Variants of a minibinder against the SH2 domain of Ras GTPase-activating protein 1

The target was an SH2 domain of bovine Ras GTPase-activating protein 1: WYHGKLDRTIAEERLRQAGKSGSYLIRESDRRPGSFVLSFLSQTNVVNHFRIIAMCGDYYIGGRRFSSLSDLIGYYSHVSCLLKGEKLLYPV

The starting design was a 90-residue minibinder: NNEEERRLSPEVRRELERIARRAEELIGEESRARAEEEGYRLLMRLREIYRRVSPRARERLREPLAYESGLEQFRRWFRQLARKLRRVLQ

Predicted structure:
């Protein structure tokens, strides 16, 4: 699921090629090195790009703190929805 | 004790007031690049405040999910953040 430094347009192409709602990837932001983005194909066939802040060895999304990107993914795959009714389902 | 855990120091309240006011101003920002940069600055200020408050206070202050880009998405985020902080400061 980690694609390194990846342009937003290419990330959308990869998610749409997978074609399944709940497909996701994490990429490094090309505008802020060391920052990350969670790219997610929703049930409405819209790709969403959510900012992840990396700071002091931790990762923050929507004010929630995780010790790793894997823990962040696990949380939104099993515990909470990223969008209403939508969890992370398919790593790309 | 729960009331004490929920209390915010005068200094923190002033910082949150400044952040709320800045977010309200940024709702009208017309530059996507400027909105993005200012949004990052607000997030960094919030992270510093999170280090100085209780876990329960942090839960009350948690910002909504931030999109990577999109001027209308930034405006929505600024609006949501400002509304949340104003509720906490009441």
């Amino acid at each position: 699921w980690y694609h390194g430094k990846l342009d937003r347009t290419i990330a959308e192409e990869r998610l749409r090629q997978a074609g399944k709602s709940g497909s996701y990837l994490i990429r490094e932001s090309d505008r802020r090195p060391g920052s990350f983005v969670l790219s997610f194909l929703s049930q409405t066939n819209v790709v969403n790009h959510f900012r992840i802040i990396a700071m002091c060895g931790d990762y923050y999304i929507g004010g929630r703190r995780f010790s790793s990107l894997s823990d962040l993914i696990g949380y939104y795959s099993h515990v909470s929805c990223l969008l209403k009714g939508e969890k992370l389902l398919y790593p790309v | 004790n729960n009331e004490e855990e929920r209390r915010l120091s005068p200094e923190v309240r002033r910082e949150l007031e400044r952040i709320a006011r800045r977010a309200e101003e940024l709702i009208g920002e017309e530059s996507r690049a400027r909105a993005e940069e200012e949004g990052y600055r607000l997030l960094m200020r919030l992270r510093e405040i999170y280090r100085r408050v209780s876990p329960r206070a942090r839960e009350r202050l948690r910002e909504p999910l931030a999109y990577e880009s999109g001027l209308e998405q930034f405006r929505r985020w600024f609006r949501q953040l400002a509304r949340k902080l104003r509720r906490v400061l009441q």

The binder's second helix lay across target Ile53, Met55 and Tyr60, with two glutamates reaching target Arg31 and Arg32. A binder loop, residues 62 to 69, ran past target Gly62 and Gly63, paired with the target strand from His49 to Arg51, and ended near target Arg8 and Arg27. All structures and binding effects described here were inferred by computation, not observed.

The first trial made the binder changes Glu63→His + Leu65→Phe. Glu63 had touched target Gly62 and hydrogen-bonded to the Gly63 backbone, while Leu65 had nestled among target Phe50, Ile61 and Leu82. Predicted binding was greatly weakened relative to the start. No reliable bound arrangement emerged, possibly because a rigid ring fitted the leucine's niche poorly.

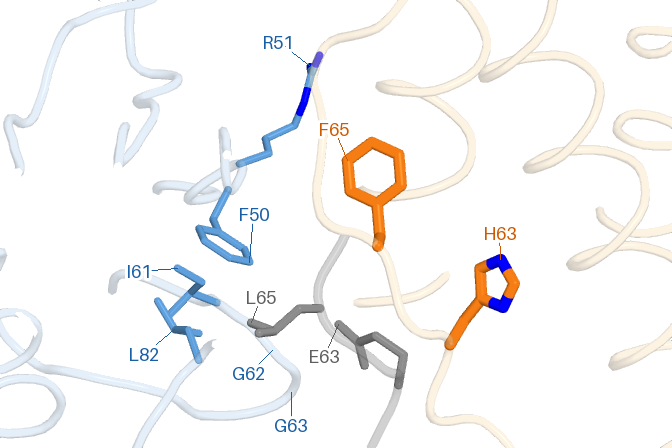
Glu63→His + Leu65→Phe, with old side chains gray, new ones orange, and target residues including Phe50, Ile61, Gly62 and Leu82 blue. These views use one predicted model apiece and draw its polar contacts as dashes; only those that persist from model to model count as bonds in the text.

Leu43→Val + Ala66→Gly altered a leucine resting on target Ile53 and an alanine paired, backbone to backbone, with target Arg51. A large impairment was predicted. The binder could not be placed with confidence; valine may have weakened the helix, or glycine loosened the loop.

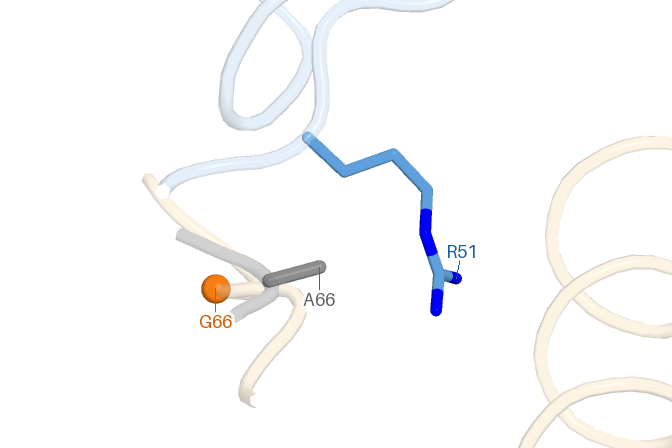
Ala66→Gly beside target Arg51, overlaid on the earlier pose.

Glu63→Val + Phe74→His replaced the glutamate beside target Gly62 and Gly63 and a phenylalanine that grazed target Arg51. The variant was computed to be strongly affinity-enhancing and became the current lead. Val63 lay against target Gly62 and paired with its backbone, while His74 remained marginal. Binder Glu36 and Leu43 also gained contacts with target Arg51. Valine's preference for an extended backbone may have suited the loop, although neither change was tested alone.

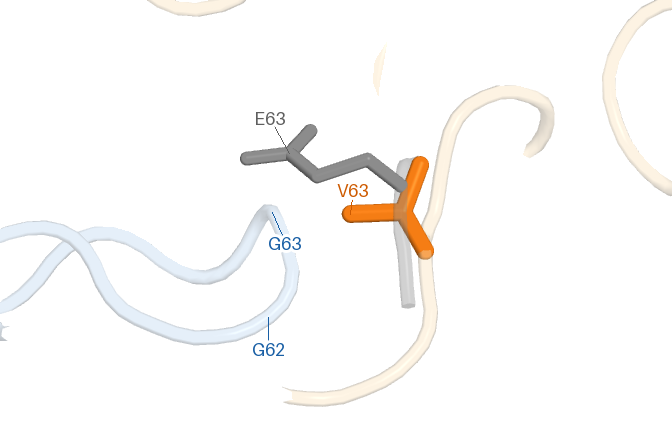
Glu63→Val beside target Gly62 and Gly63.

Leu65→Arg + Glu68→Ile changed the leucine in the hydrophobic niche and a glutamate salt-bridged to target Arg8 and Arg27. The modelled verdict was sharply reduced binding. No dependable pose was found. Either burying a charge among nonpolar groups or depriving two arginines of their partner could have been responsible.

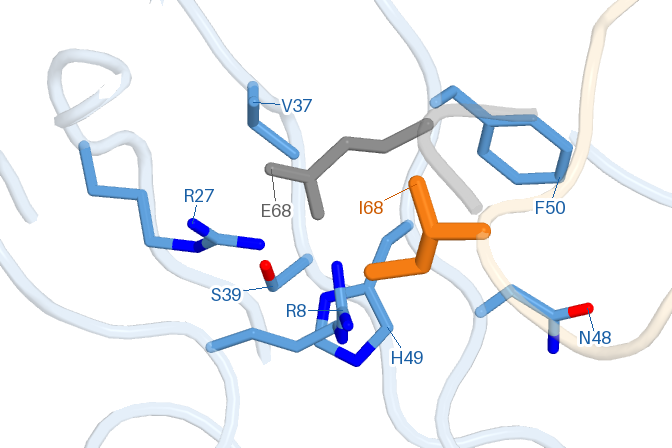
Glu68→Ile near target Arg8, Arg27, Val37 and His49, overlaid on the earlier pose.

In Glu36→Thr + Glu37→Leu, the first glutamate had made a backbone hydrogen bond to target Arg51 and the second a salt bridge with target Arg32. Binding was predicted to be much weaker than the current lead's. The placement was uncertain, leaving no contacts to explain the loss.

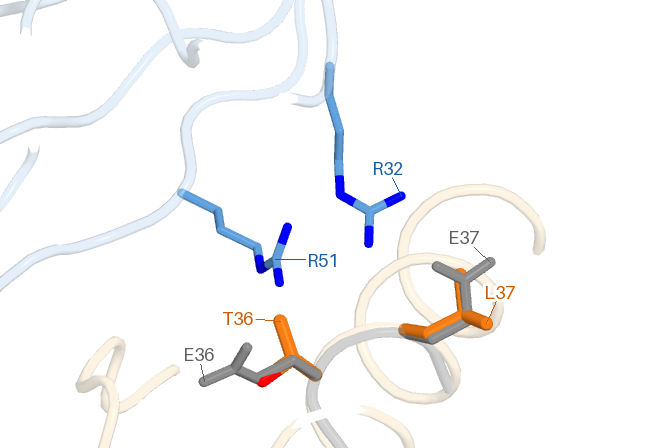
Glu36→Thr + Glu37→Leu near target Arg32 and Arg51, overlaid on the earlier pose.

Glu36→Tyr + Arg62→Tyr replaced the glutamate bonded to target Arg51 and an arginine lying against target Arg64 despite their like charges. The prediction was a severe impairment. Again the complex lacked a trustworthy geometry, so neither ring could be singled out.

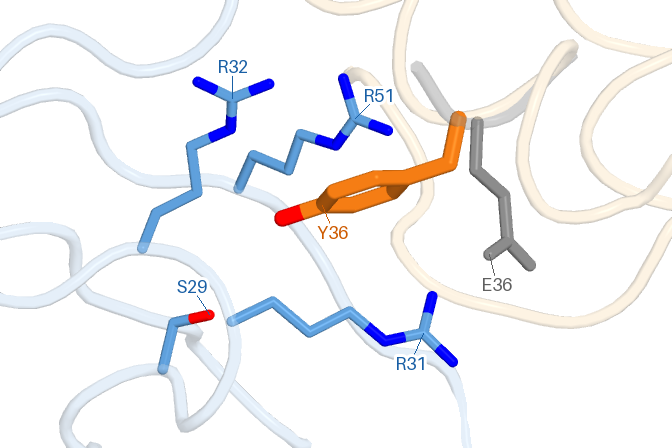
Glu36→Tyr near target Arg31, Arg32 and Arg51.

Arg47→Val + Arg58→Asn removed one arginine resting on target Ile53 and Met55 and another close to target Arg65. The pair was classed as strongly enhancing predicted affinity and was carried into the current lead. Val47 touched target Ile53, Met55 and Tyr60, and Asn58 only brushed target Gly63. Binder Met44 also reached target Met55, and binder Arg51 reached target Cys56. A compact nonpolar side chain plausibly seated the helix better on this hydrophobic patch, though reduced charge repulsion could have contributed.

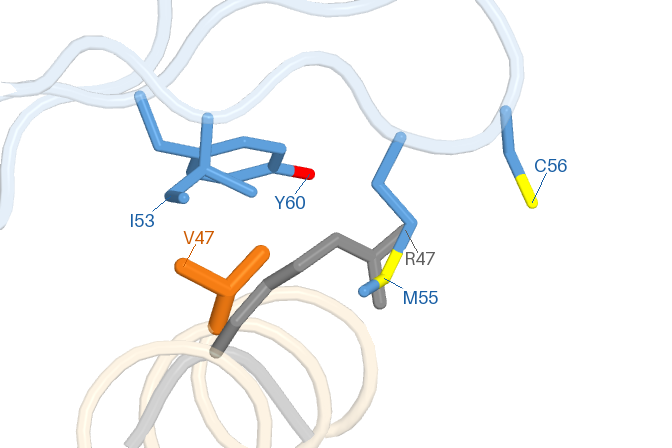
Arg47→Val beside target Ile53, Met55, Cys56 and Tyr60.

In Leu43→Pro + Tyr67→Ser, the leucine had contacted target Arg51 and Ile53, and the tyrosine had covered target Asn48 and Phe50. The computed verdict was greatly reduced binding. Pro43 retained only target Ile53, and Ser67 lost the ring's contacts but kept a backbone hydrogen bond to target Arg51. Proline, which interrupts a helix's hydrogen bonding, was the likelier cause.

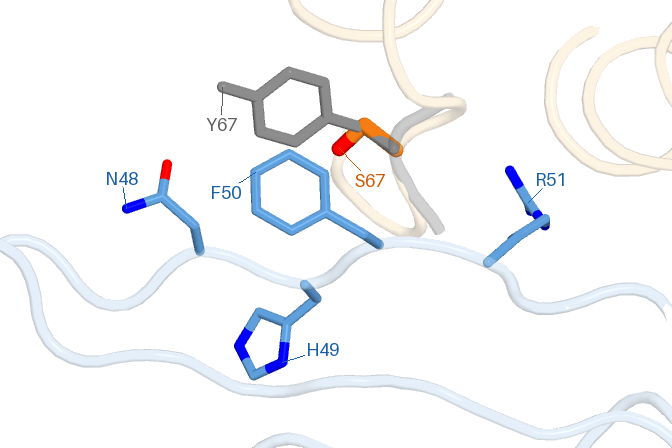
Tyr67→Ser beside target Asn48, Phe50 and Arg51.

Glu36→Leu + Leu65→Gly revisited the glutamate at target Arg51 and the leucine among target Phe50, Ile61 and Leu82. Predicted binding fell far below that of the current lead. Leu36 leaned on target Arg31 and Arg51, but Gly65 scarcely reached target Phe50, and binder Glu68 and Ser69 lost their bonds to target Arg8. Emptying the niche probably unsettled the whole loop.

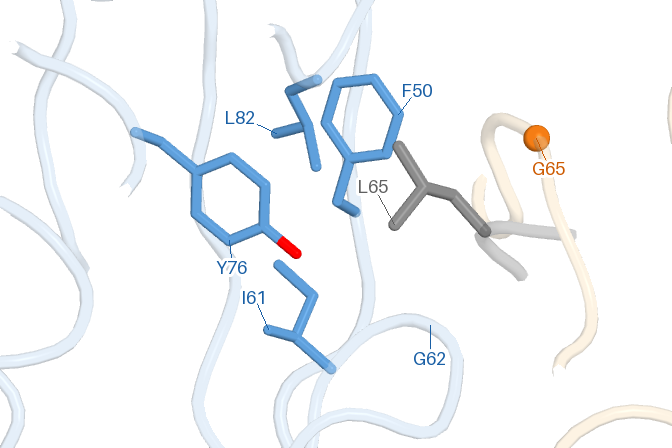
Leu65→Gly near target Phe50, Ile61 and Leu82.

Tyr40→Met + Ala66→Phe changed a tyrosine spanning target Arg32, Arg51 and Ile53, and the strand-pairing alanine. The models pointed to a large impairment. Met40 kept the tyrosine's partners and Phe66 pressed against target Arg51, but binder Glu37 lost its salt bridge and binder Tyr67 its backbone hydrogen bond. The bulky new ring may have disturbed the arrangement around target Arg51.

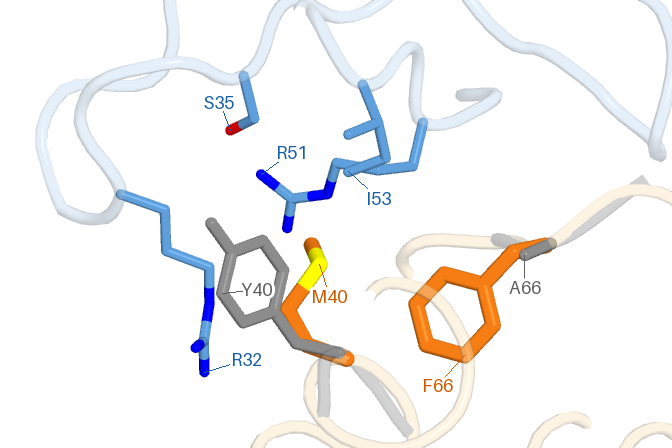
Tyr40→Met + Ala66→Phe near target Arg32, Arg51 and Ile53.

Glu37→Leu + Tyr40→His altered the salt bridge to target Arg32 and the same spanning tyrosine. The variant was modelled as strongly affinity-reducing. Both new side chains touched target Arg32, but His40 no longer reached target Arg51 or Ile53, and the binder loop lost bonds to target Arg8 and Arg51. Histidine was perhaps too small and polar to cover this surface.

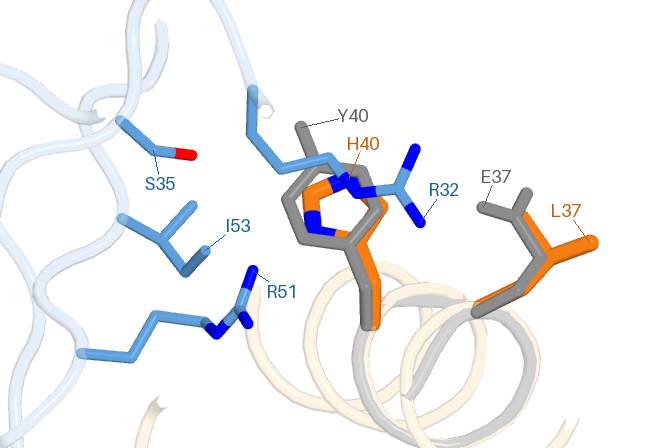
Glu37→Leu + Tyr40→His near target Arg32, Arg51 and Ile53.

Glu36→His + Ala66→Gln replaced two residues whose backbones bonded to target Arg51. The verdict was reduced predicted binding, though by less than in the earlier losses. Both new residues hydrogen-bonded to that arginine, while binder Tyr67 lost its bond to it, as had happened with Phe66. Added bulk at binder position 66 may have cost more than the new bonds returned.

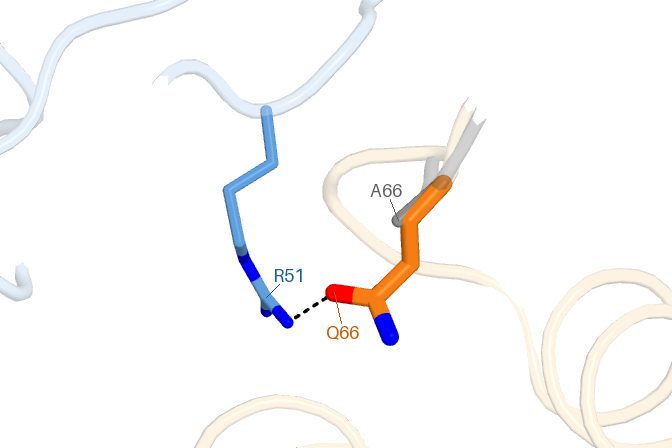
Ala66→Gln beside target Arg51.

In Leu43→Met + Arg62→Glu, the leucine had rested on target Arg51 and Ile53, and the arginine had met target Arg64 and hydrogen-bonded to the target's Gly63 backbone. Computed binding was greatly weakened relative to the current lead. Glu62 formed a salt bridge with target Arg64, but Met43 lost target Arg51, and binder Glu68 lost target Arg8 and Val37. One favorable charge pair apparently could not offset the disruption elsewhere.

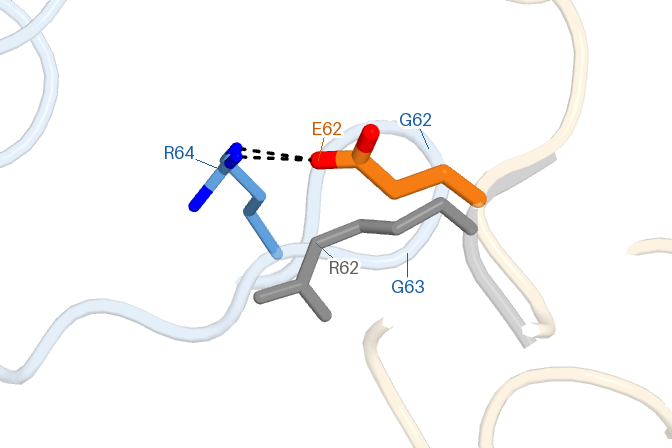
Arg62→Glu beside target Gly62, Gly63 and Arg64.

Asn58→Arg + Tyr67→Pro restored the original arginine where asparagine had skimmed target Gly63, and replaced the ring over target Asn48 and Phe50. An improvement was predicted, and the variant became the current lead. Pro67 gave up the ring's contacts but kept the backbone hydrogen bond to target Arg51, against which binder Glu68 now also lay. Since Arg58 again faced the like charge of target Arg65, stiffening of the loop by proline seemed the more plausible explanation, though it was not isolated.

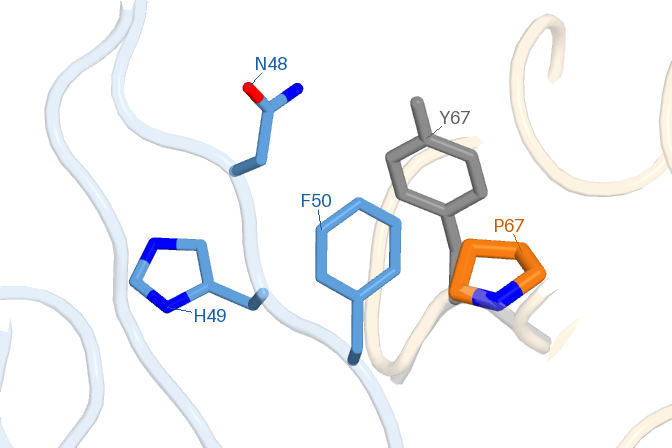
Tyr67→Pro beside target Asn48, His49 and Phe50.

Pro64→Tyr + Glu68→Trp changed a proline that hardly met target Gly62 and the glutamate salt-bridged to target Arg27. The computed verdict was much reduced binding. Tyr64 found no lasting partner. Trp68 still lay against target Val37, His49 and Arg51, but lost the salt bridge and the backbone hydrogen bond to target Arg51, suggesting that bulk could not replace charge in this basic pocket.

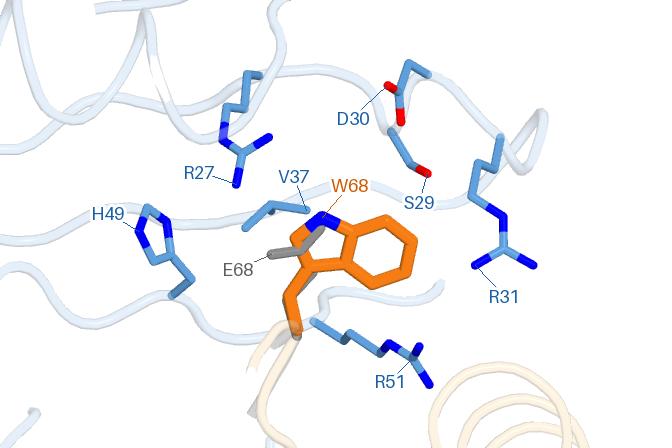
Glu68→Trp near target Arg27, Val37, His49 and Arg51.

Glu37→His + Tyr40→Met replaced the glutamate paired with target Arg32 and the tyrosine across target Arg32, Arg51 and Ile53. The prediction was roughly a wash, and the current lead was retained. His37 made only glancing contact with target Arg32, while Met40 preserved the tyrosine's contacts. That salt bridge thus appeared dispensable and methionine adequate, which pointed to Phe66 as the liability in the earlier Met40 trial.

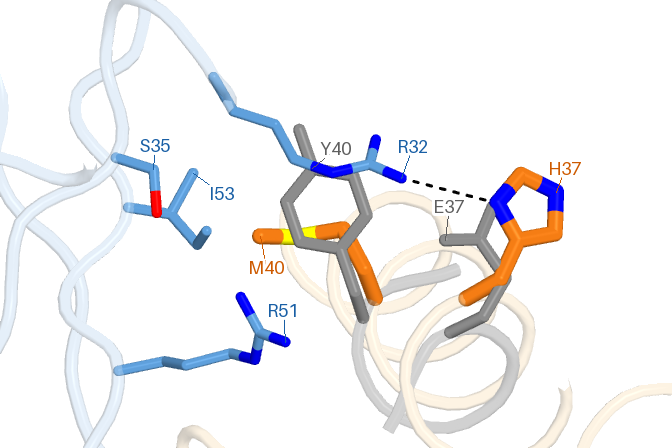
Glu37→His + Tyr40→Met near target Arg32, Arg51 and Ile53.

The best design overall carried Arg47→Val + Glu63→Val + Tyr67→Pro + Phe74→His, had a confidently modelled interface, and was predicted to bind far better than the start: NNEEERRLSPEVRRELERIARRAEELIGEESRARAEEEGYRLLMRLVEIYRRVSPRARERLRVPLAPESGLEQHRRWFRQLARKLRRVLQ

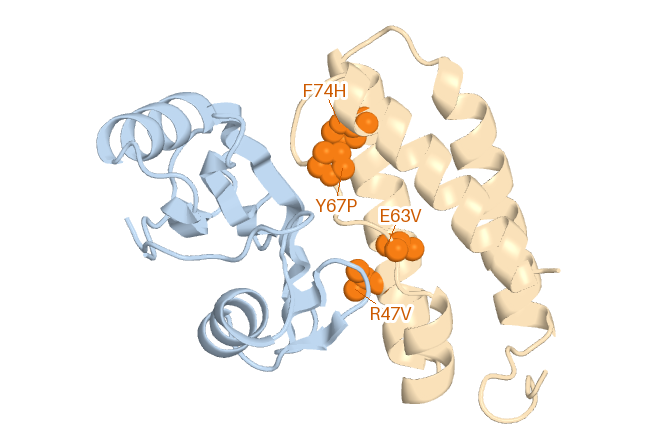
The final complex, with the target pale blue, the binder pale orange, and side chains that differ from the start as orange spheres.

The predictions favored a binder loop paired with the target's His49 to Arg51 strand and anchored by two side chains: leucine at position 65, among target Phe50, Ile61 and Leu82, and glutamate at 68, facing target Arg27. Around these they favored valine at 63, a small alanine at 66 and proline at 67. On the binder helix, they favored nonpolar cover for target Ile53, Met55 and Tyr60, with tyrosine or methionine at 40, leucine at 43 and valine at 47.

Because changes came in pairs, each preference remained an inference. The predictions argued against proline within the contact helix, glycine or bulky groups at binder positions 65 and 66, charge at 65, and loss of the acid at 68. Every variant that replaced binder Glu36 or Arg62 also fared worse, and added hydrogen bonds or salt bridges brought no predicted gain when the loop's existing contacts were lost alongside them.